# A nanobody against bacterial ribosome hibernation promoting factor

Target, ribosome hibernation promoting factor: MKLQMYSVNFDASEQLNAFIQQRVNKLETFYDRIIDGEVFMKDNGSQGGTDNKEVEIRLFVPGSTLFSQENADSFEAAADAAVDAMRRQLKRHKEKQATH

Starting nanobody: EVQLVESGGGVVQPGGSLRLSCAASGFTISDYDTYWYRQAAGIERELIAYITPNGLIKYVDSVKGRFTISRDNSENTMYLQMNSLRAEDTGLYYCARLPPTRPRSGELIDLIDHWGQGTLVTVSS

The predicted pose of the binder on its target:
């Protein structure tokens, strides 16, 4: 899918961007009417603590904009969790369209 | 008290331009994701554009190249410059604020914690 990626306060590697693109692309197997999407990556490491890598996914679908956000110790782990949460949101959206 | 007040709506001919304003009070507009939504008669509110605290901007495809979102932090105000207006752009235009603390997933419109009252844009010949 068409996906824009934004990194806040750090430079994302090509390898990280490709990893996230591949994982988000799998969501198209669940719902074939995704228009486009955005991924925001934030490194909250300056605030201390654990799980300081944040990934937010926004998907633009007919009738709505869906989002998921997860934190983890790595961007890859946060992205996997955000994709899994987004998969559940896409399932719910698909079900709502079927009952309208 | 948190408030958003839209202004700048009116009647304009097809191909014309309008500039909408969203004046914020009770919060600093550059600390929040802020949104423009519109609602035509018989249709649910639709997202048209937003701007994030760090200045990232998104437009939906139907307005890309015609609408420009901007922000003046010294006036605590967000703007929507609308060019090349079409009849299908007619509707009530709302600005909205997304809180910085939010649930981990959902529909974006359900996360909006404050709406303006709207400003009417009518595009007719």
């Amino acid at each position: 899918m068409k996906l824009q990626m934004y990194s806040v306060n750090f430079d994302a590697s090509e390898q990280l961007n490709a990893f996230i693109q591949q994982r988000v692309n799998k969501l198209e197997t669940f719902y074939d009417r995704i228009i486009d999407g955005e991924v925001f990556m934030k490194d909250n490491g300056s605030q201390g603590g654990t799980d300081n890598k944040e990934v937010e996914i926004r998907l633009f679908v007919p009738g709505s904009t869906l989002f998921s956000q997860e934190n983890a110790d790595s961007f890859e782990a946060a992205a996997d969790a955000a994709v899994d949460a987004m998969r559940r949101q896409l399932k719910r959206h698909k079900e709502k369209q079927a009952t309208h | 008290e948190v408030q958003l007040v839209e202004s700048g709506g009116g009647v304009v001919q097809p191909g014309g331009s309008l500039r909408l304003s969203c004046a914020a009070s009770g919060f600093t507009i550059s600390d929040y994701d802020t949104y423009w939504y519109r609602q035509a008669a018989g249709i649910e509110r639709e997202l048209i554009a937003y701007i994030t605290p760090n200045g990232l901007i998104k437009y939906v495809d139907s307005v890309k190249g015609r609408f420009t979102i901007s922000r003046d932090n010294s006036e605590n105000t967000m703007y929507l410059q609308m060019n090349s207006l079409r009849a299908e752009d007619t509707g009530l235009y709302y600005c909205a604020r997304l809180p910085p603390t939010r649930p981990r997933s959902g529909e974006l419109i359900d996360l909006i914690d404050h709406w303006g009252q709207g400003t009417l844009v009518t595009v007719s010949s």

The site spanned the target's β-strands and a neighboring helix. The binder's CDR2 lay over target Y6, F40 and F60 and the charged group of D36, E38 and R58. Its CDR3 paired backbone to backbone with target T65, F67 and Q69 and reached Q89 and K96 on the helix. Residues are numbered sequentially along each chain, not by an antibody scheme, and all mutations are in the binder. The structures were computed rather than measured, so every effect on binding is a prediction.

## T101→S/E107→Y

After T101→S/E107→Y, the binder was predicted to hold the target more tightly than the starting design did. In CDR3, T101 had lacked a steady partner, whereas serine hydrogen-bonded to target E54. Position 107 traded a salt bridge with target K96 for a ring that lay against S64, L66, H93 and K96 and hydrogen-bonded to H93. This mutant alone could not apportion the credit, and both mutations were carried forward.

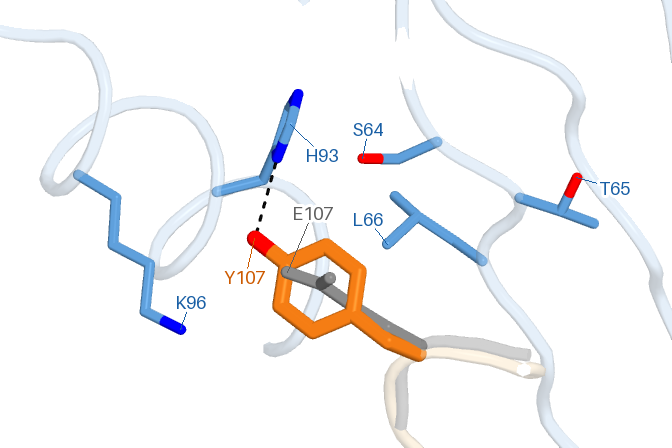
E107→Y, with the old side chain in gray, the new one in orange, and target S64, L66, H93 and K96 in blue. Dashes in these pictures mark polar contacts in a single prediction; some don't hold up in repeat predictions, and the text doesn't count them.

## Y50→M/S101→E

Swapping in Y50→M/S101→E gave a far weaker predicted binder than the best design so far. Y50 in CDR2 had hydrogen-bonded to target E38 and R58 and rested against R58 and F60. Methionine lacks its ring and hydroxyl, and glutamate at 101 might repel target E54. The mutant could not be placed reliably, so both explanations remained conjecture.

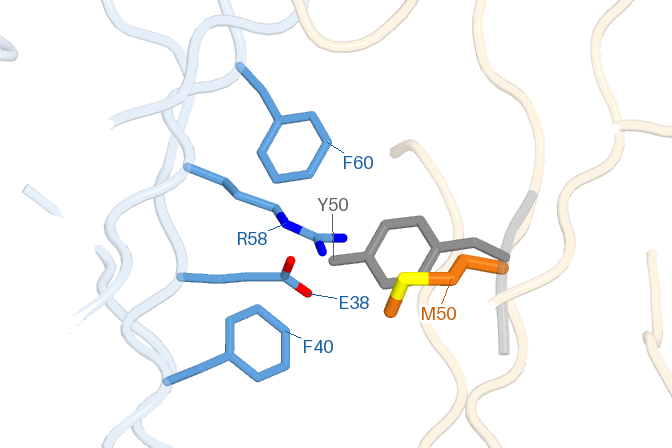
Y50→M beside target E38, F40, R58 and F60.

## S101→H/G106→F

The S101→H/G106→F form was predicted to grip the target less tightly. Histidine lost the serine's hydrogen bond to target E54. Phenylalanine kept the glycine's backbone bond to target F67 and added contact with Q89 and R92, but binder L98 and R104 came away from F67. Either bulky replacement could have unsettled CDR3.

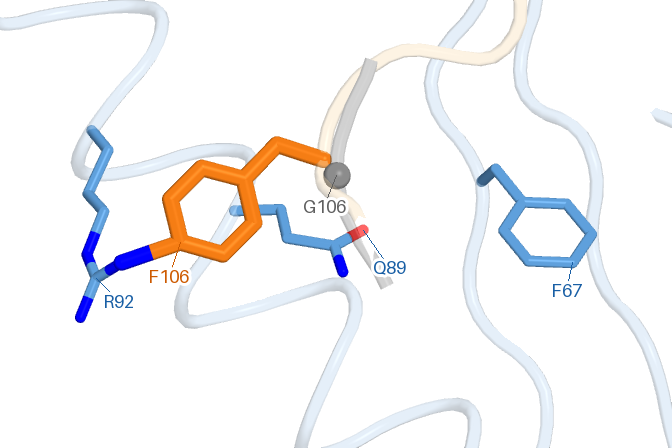
G106→F with target F67, Q89 and R92.

## Y107→E

After Y107→E, the modeled hold was looser than that of the best design so far. The salt bridge to target K96 returned, but the ring's contacts with S64, L66 and H93 disappeared. Because binder S101 stayed in place, this reversion isolated position 107 and suggested that covering the patch between strand and helix was worth more than an ion pair.

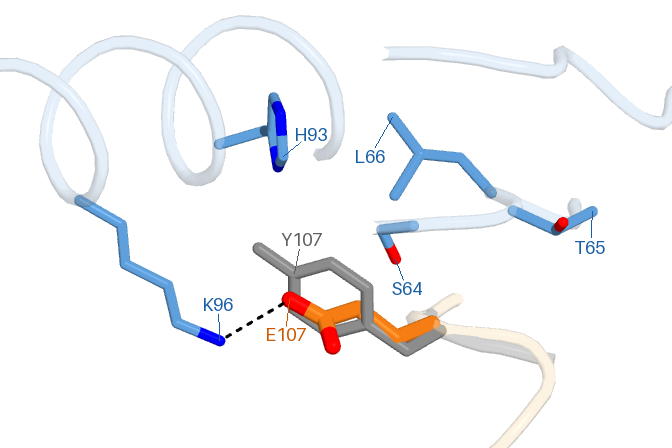
Y107→E among target S64, L66, H93 and K96.

## S105→G

With S105→G swapped in, predicted binding ended up weaker. This CDR3 serine had nestled against target S68 and Q89 and hydrogen-bonded to Q89, while glycine only grazed them. Losing the hydroxyl probably removed a tie to the helix, and glycine may also have made the loop more flexible.

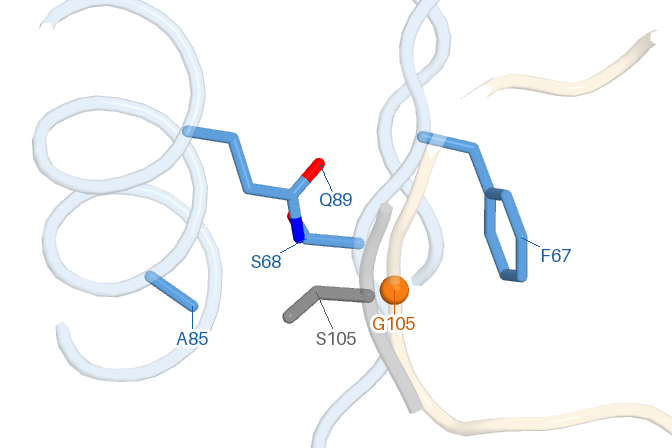
S105→G near target F67, S68, A85 and Q89.

## D33→G/L108→W

The D33→G/L108→W form had a far weaker computed grip. D33 in CDR1 had formed a salt bridge with target R58, and L108 in CDR3 had lain against target T65 and F67 while bonding to the T65 backbone. Glycine removed the charge, and tryptophan may have crowded the strand pairing, but no dependable model of the complex emerged to test either idea.

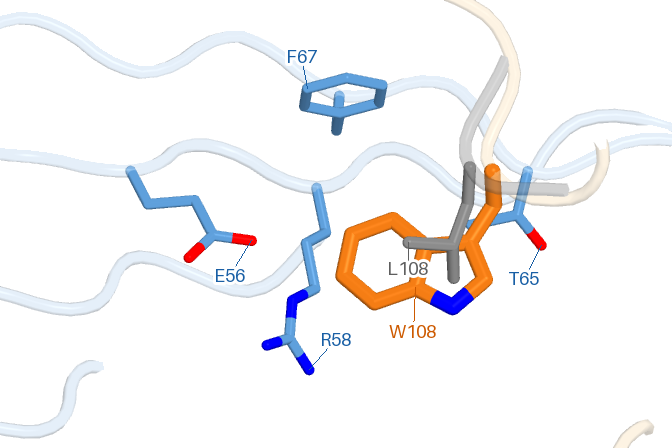
L108→W with target E56, R58, T65 and F67.

## N54→E

After N54→E, the binder was expected to hold on more tightly than the best design so far, and the mutation was kept. The CDR2 asparagine had scarcely reached target V8, whereas the longer glutamate settled against it. Its negative charge may also have suited nearby target K42, although no salt bridge was seen.

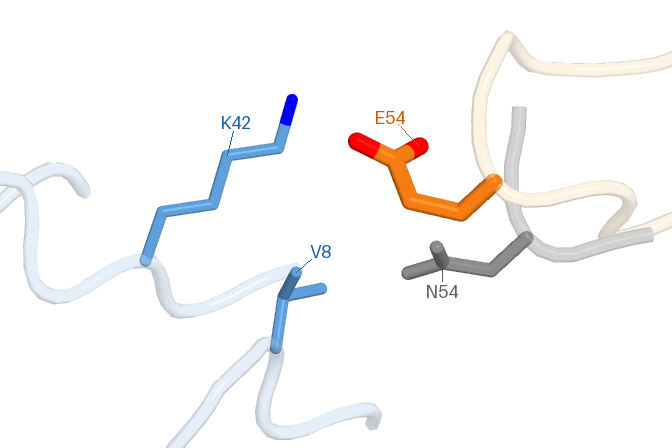
N54→E beside target V8 and K42.

## K58→L

Swapping in K58→L left a far weaker binder in the prediction. Leucine preserved this CDR2 position's contact with target E38 and F60 but could not replace the lysine's salt bridge to D36. A nonpolar side chain seemed a poor match for this acidic corner of the sheet.

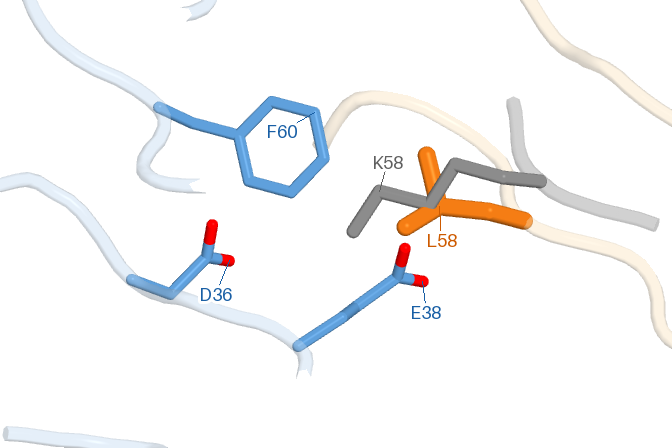
K58→L with target D36, E38 and F60.

## Y107→N

The Y107→N form was computed to grip less tightly. Asparagine hydrogen-bonded to target S64 but gave up the tyrosine's contact with L66 and its bond to H93. As with glutamate, a smaller polar group apparently could not stand in for a broad ring.

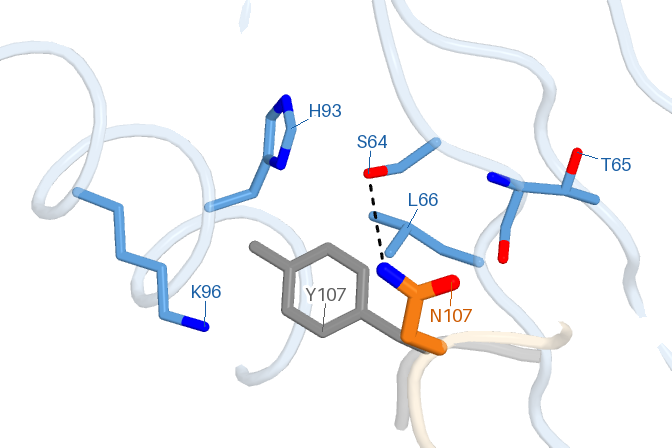
Y107→N among target S64, L66, H93 and K96.

## L98→N/R104→H

After L98→N/R104→H, the predicted hold was far looser than that of the best design so far. Both original CDR3 residues had leaned on target F67, and R104 had also hydrogen-bonded to target Q69, including through the backbone. N98 found no lasting partner, H104 only brushed target Q69 and N71, and the binder shifted on the target. Disruption around this strand was a plausible cause, though neither mutation was tested alone.

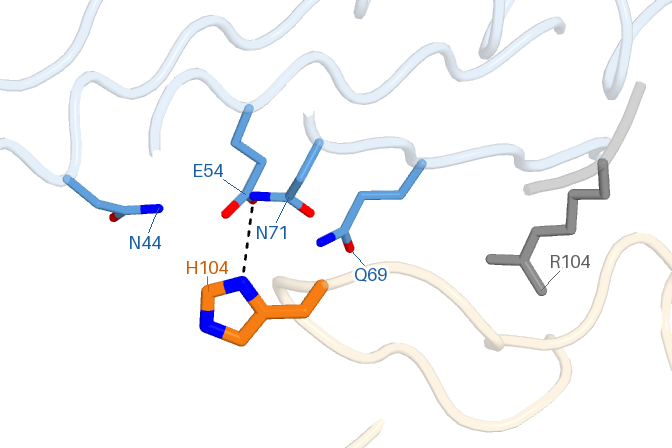
R104→H near target N44, E54, Q69 and N71, with the old binder laid onto the new pose.

## G106→Y/Y107→N

With G106→Y/Y107→N swapped in, the nanobody ended up a far weaker predicted binder, and its position on the target was uncertain. G106 had bonded to the backbone of target F67, and Y107 had covered target S64, L66 and H93. Since Y107→N alone had cost less, tyrosine at 106 probably added to the damage, perhaps by straining the closely paired loop.

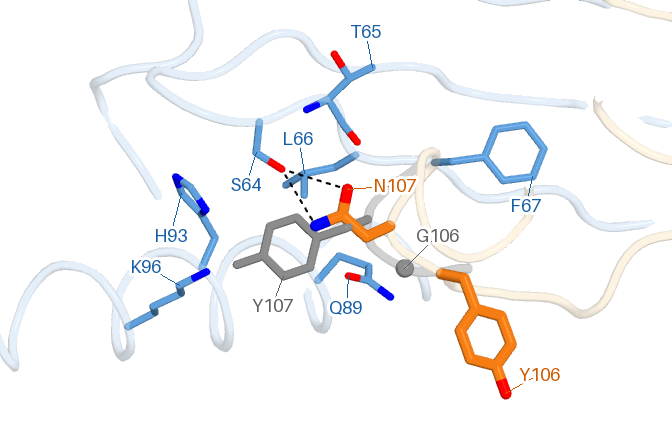
G106→Y/Y107→N with target S64, L66, F67, Q89 and H93.

## L56→N

The L56→N form was predicted to grip about as tightly as the best design so far. Leucine in CDR2 had touched target Y6 and F40, while asparagine retained only Y6. The position appeared to tolerate a polar side chain, but with no gain, leucine stayed.

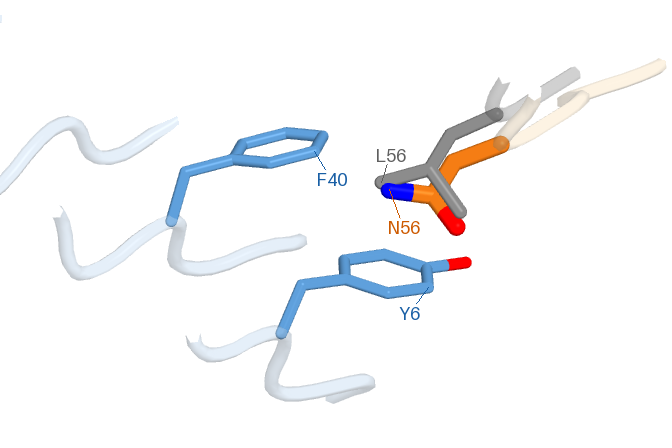
L56→N beside target Y6 and F40.

## E54→R

After E54→R, the binder was expected to hold on more loosely. Arginine still lay against target V8 and even added a hydrogen bond to N9, so the contacts did not explain the loss. An unfavorable positive charge near target K42 was one possibility, consistent with glutamate outperforming both asparagine and arginine.

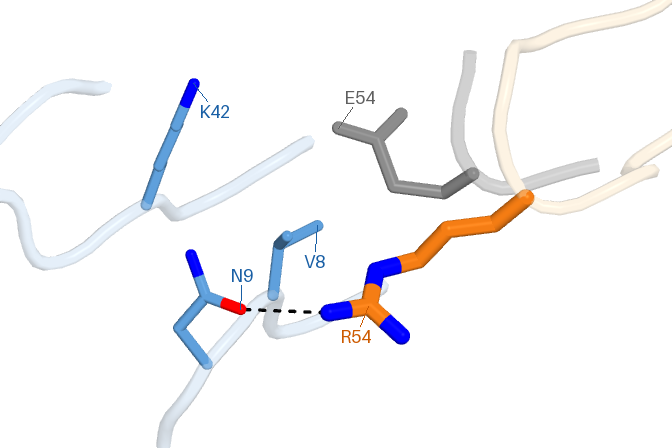
E54→R with target V8, N9 and K42.

## K58→F

Swapping in K58→F made predicted binding far weaker. The ring rested on target E38 and F60, as lysine had, but the salt bridge to D36 was gone. Aromatic and aliphatic replacements had now fared alike, pointing to the charge as the important feature.

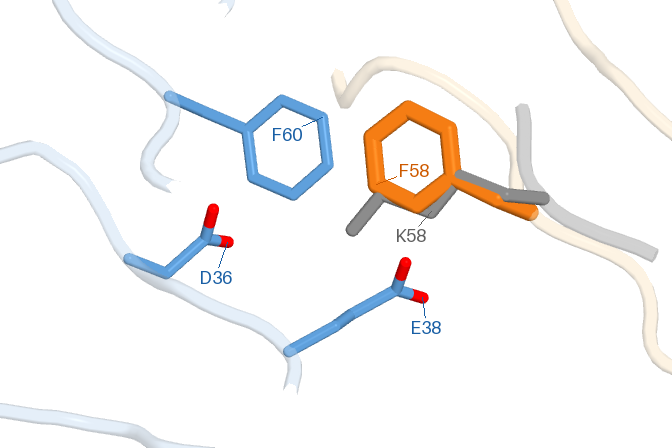
K58→F beside target D36, E38 and F60.

## Y50→K

The Y50→K form gripped far less tightly in the model. Lysine formed a salt bridge with target E38 but brought a positive charge close to target R58. It also lost the tyrosine's hydrogen bond to R58 and its packing against R58 and F60. A neutral ring with a hydroxyl probably suited these adjacent opposite charges better.

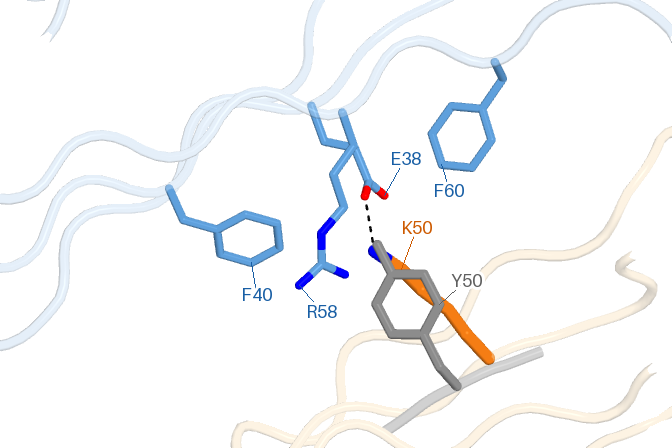
Y50→K among target E38, F40, R58 and F60.

## L56→Y

After L56→Y, the binder was predicted to hold on more tightly than the best design so far, and tyrosine was carried forward. It kept the leucine's contacts with target Y6 and F40 and extended to V8. Wider coverage may have helped, but contacts also changed in CDR3, and the earlier tolerance of asparagine argued against a strict need for hydrophobic bulk.

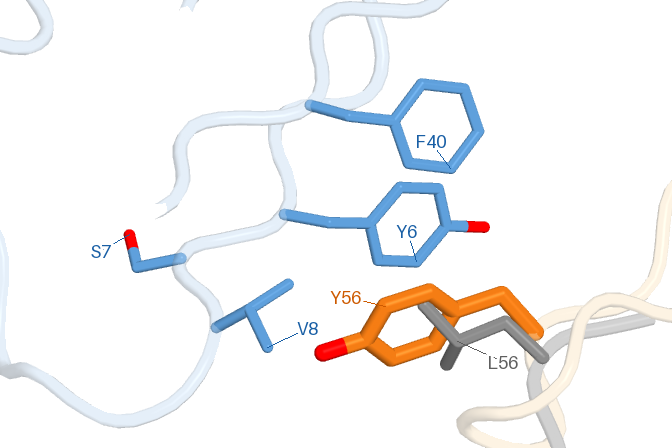
L56→Y with target Y6, S7, V8 and F40.

## K58→F alongside Y56

With K58→F swapped into the Y56 design, the result was a far weaker predicted binder. Phenylalanine touched target F60 but lost both the salt bridge to D36 and the contact with E38. The nearby tyrosine evidently had not made the lysine dispensable.

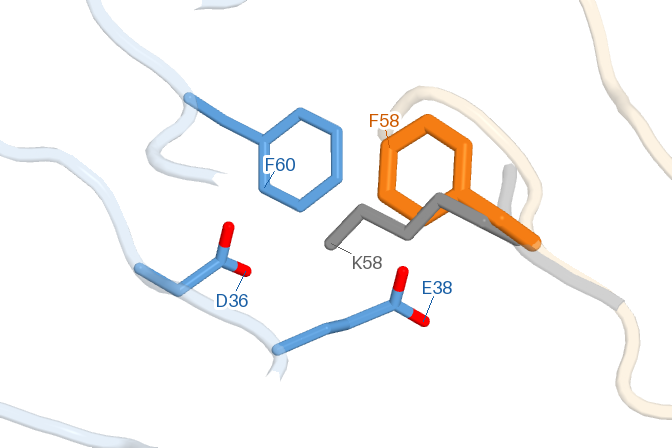
K58→F with target D36, E38 and F60.

## P103→S

The P103→S form was computed to grip more tightly and became the best design so far. Proline had only skimmed target Q69 and N71, whereas serine hydrogen-bonded to E70. Next to it in CDR3, binder R102 gained a bond to the backbone of target D51. The new hydroxyl and release from proline's backbone constraint could each have contributed.

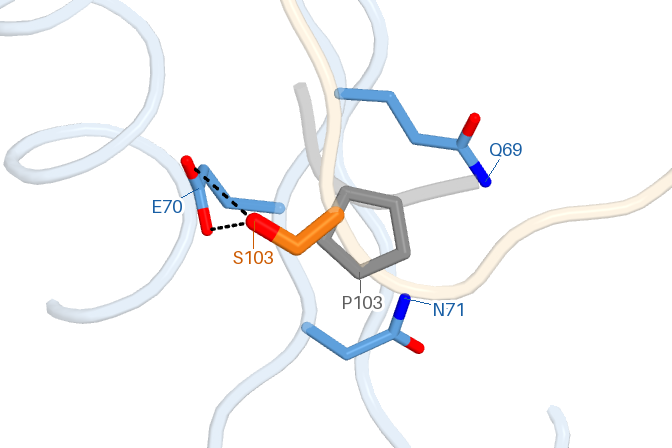
P103→S beside target Q69, E70 and N71.

## Y56→N

After Y56→N, the predicted hold was about as tight as that of the best design so far, and tyrosine was retained. In this background, both side chains lay against target Y6 and F40, with neither resting on V8. The aromatic ring therefore seemed unnecessary here, despite its earlier advantage over leucine.

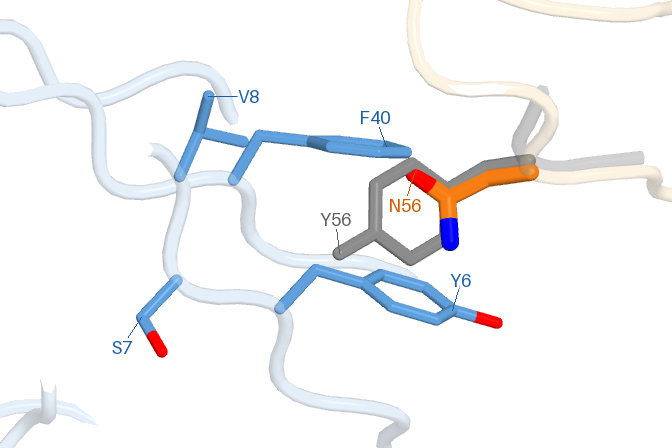
Y56→N near target Y6, S7, V8 and F40.

## The resulting design

The best design overall carried N54→E/L56→Y/T101→S/P103→S/E107→Y. It was predicted to bind far more strongly than the start, and its interface was modeled with confidence.

Final nanobody: EVQLVESGGGVVQPGGSLRLSCAASGFTISDYDTYWYRQAAGIERELIAYITPEGYIKYVDSVKGRFTISRDNSENTMYLQMNSLRAEDTGLYYCARLPPSRSRSGYLIDLIDHWGQGTLVTVSS

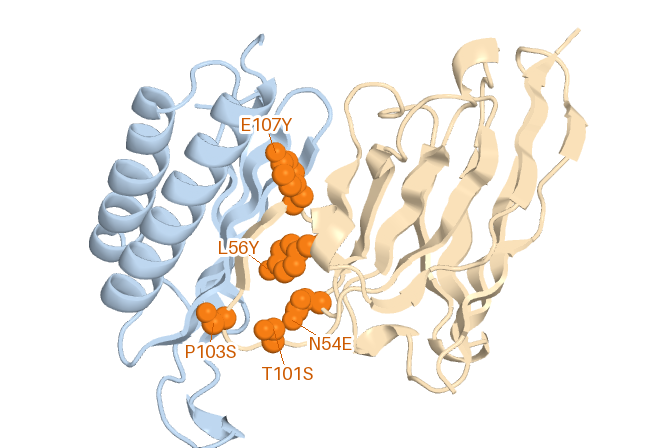
The whole final complex, with the target in pale blue, the binder in pale orange, and side chains that differ from the start as orange spheres.

## What the target wants from a binder

On the face of the sheet, the predictions favored precise chemistry in CDR2: lysine at 58 to pair with target D36, and tyrosine at 50 to bond to target E38 while covering R58 and F60. Glutamate was preferred at binder position 54, beside target V8. Position 56 was more permissive, with tyrosine and asparagine about equal in the final background.

Along the target strand from T65 to N71, they favored a CDR3 that kept its backbone pairing. Binder serines at 103 and 105 supplied hydrogen bonds to target E70 and Q89, and tyrosine at 107 spanned target L66 and H93. The best design also held binder L98, R104, L108 and L111 around target F67, with binder D33, S101 and G106 in place, although none of these was tested by a single mutation.

The predictions disfavored nonpolar replacements at binder position 58, positive charge at 50 or 54, glycine at 105, and smaller polar residues at 107. Bulky residues at 106 and 108 also looked risky, though that evidence came only from combined mutations.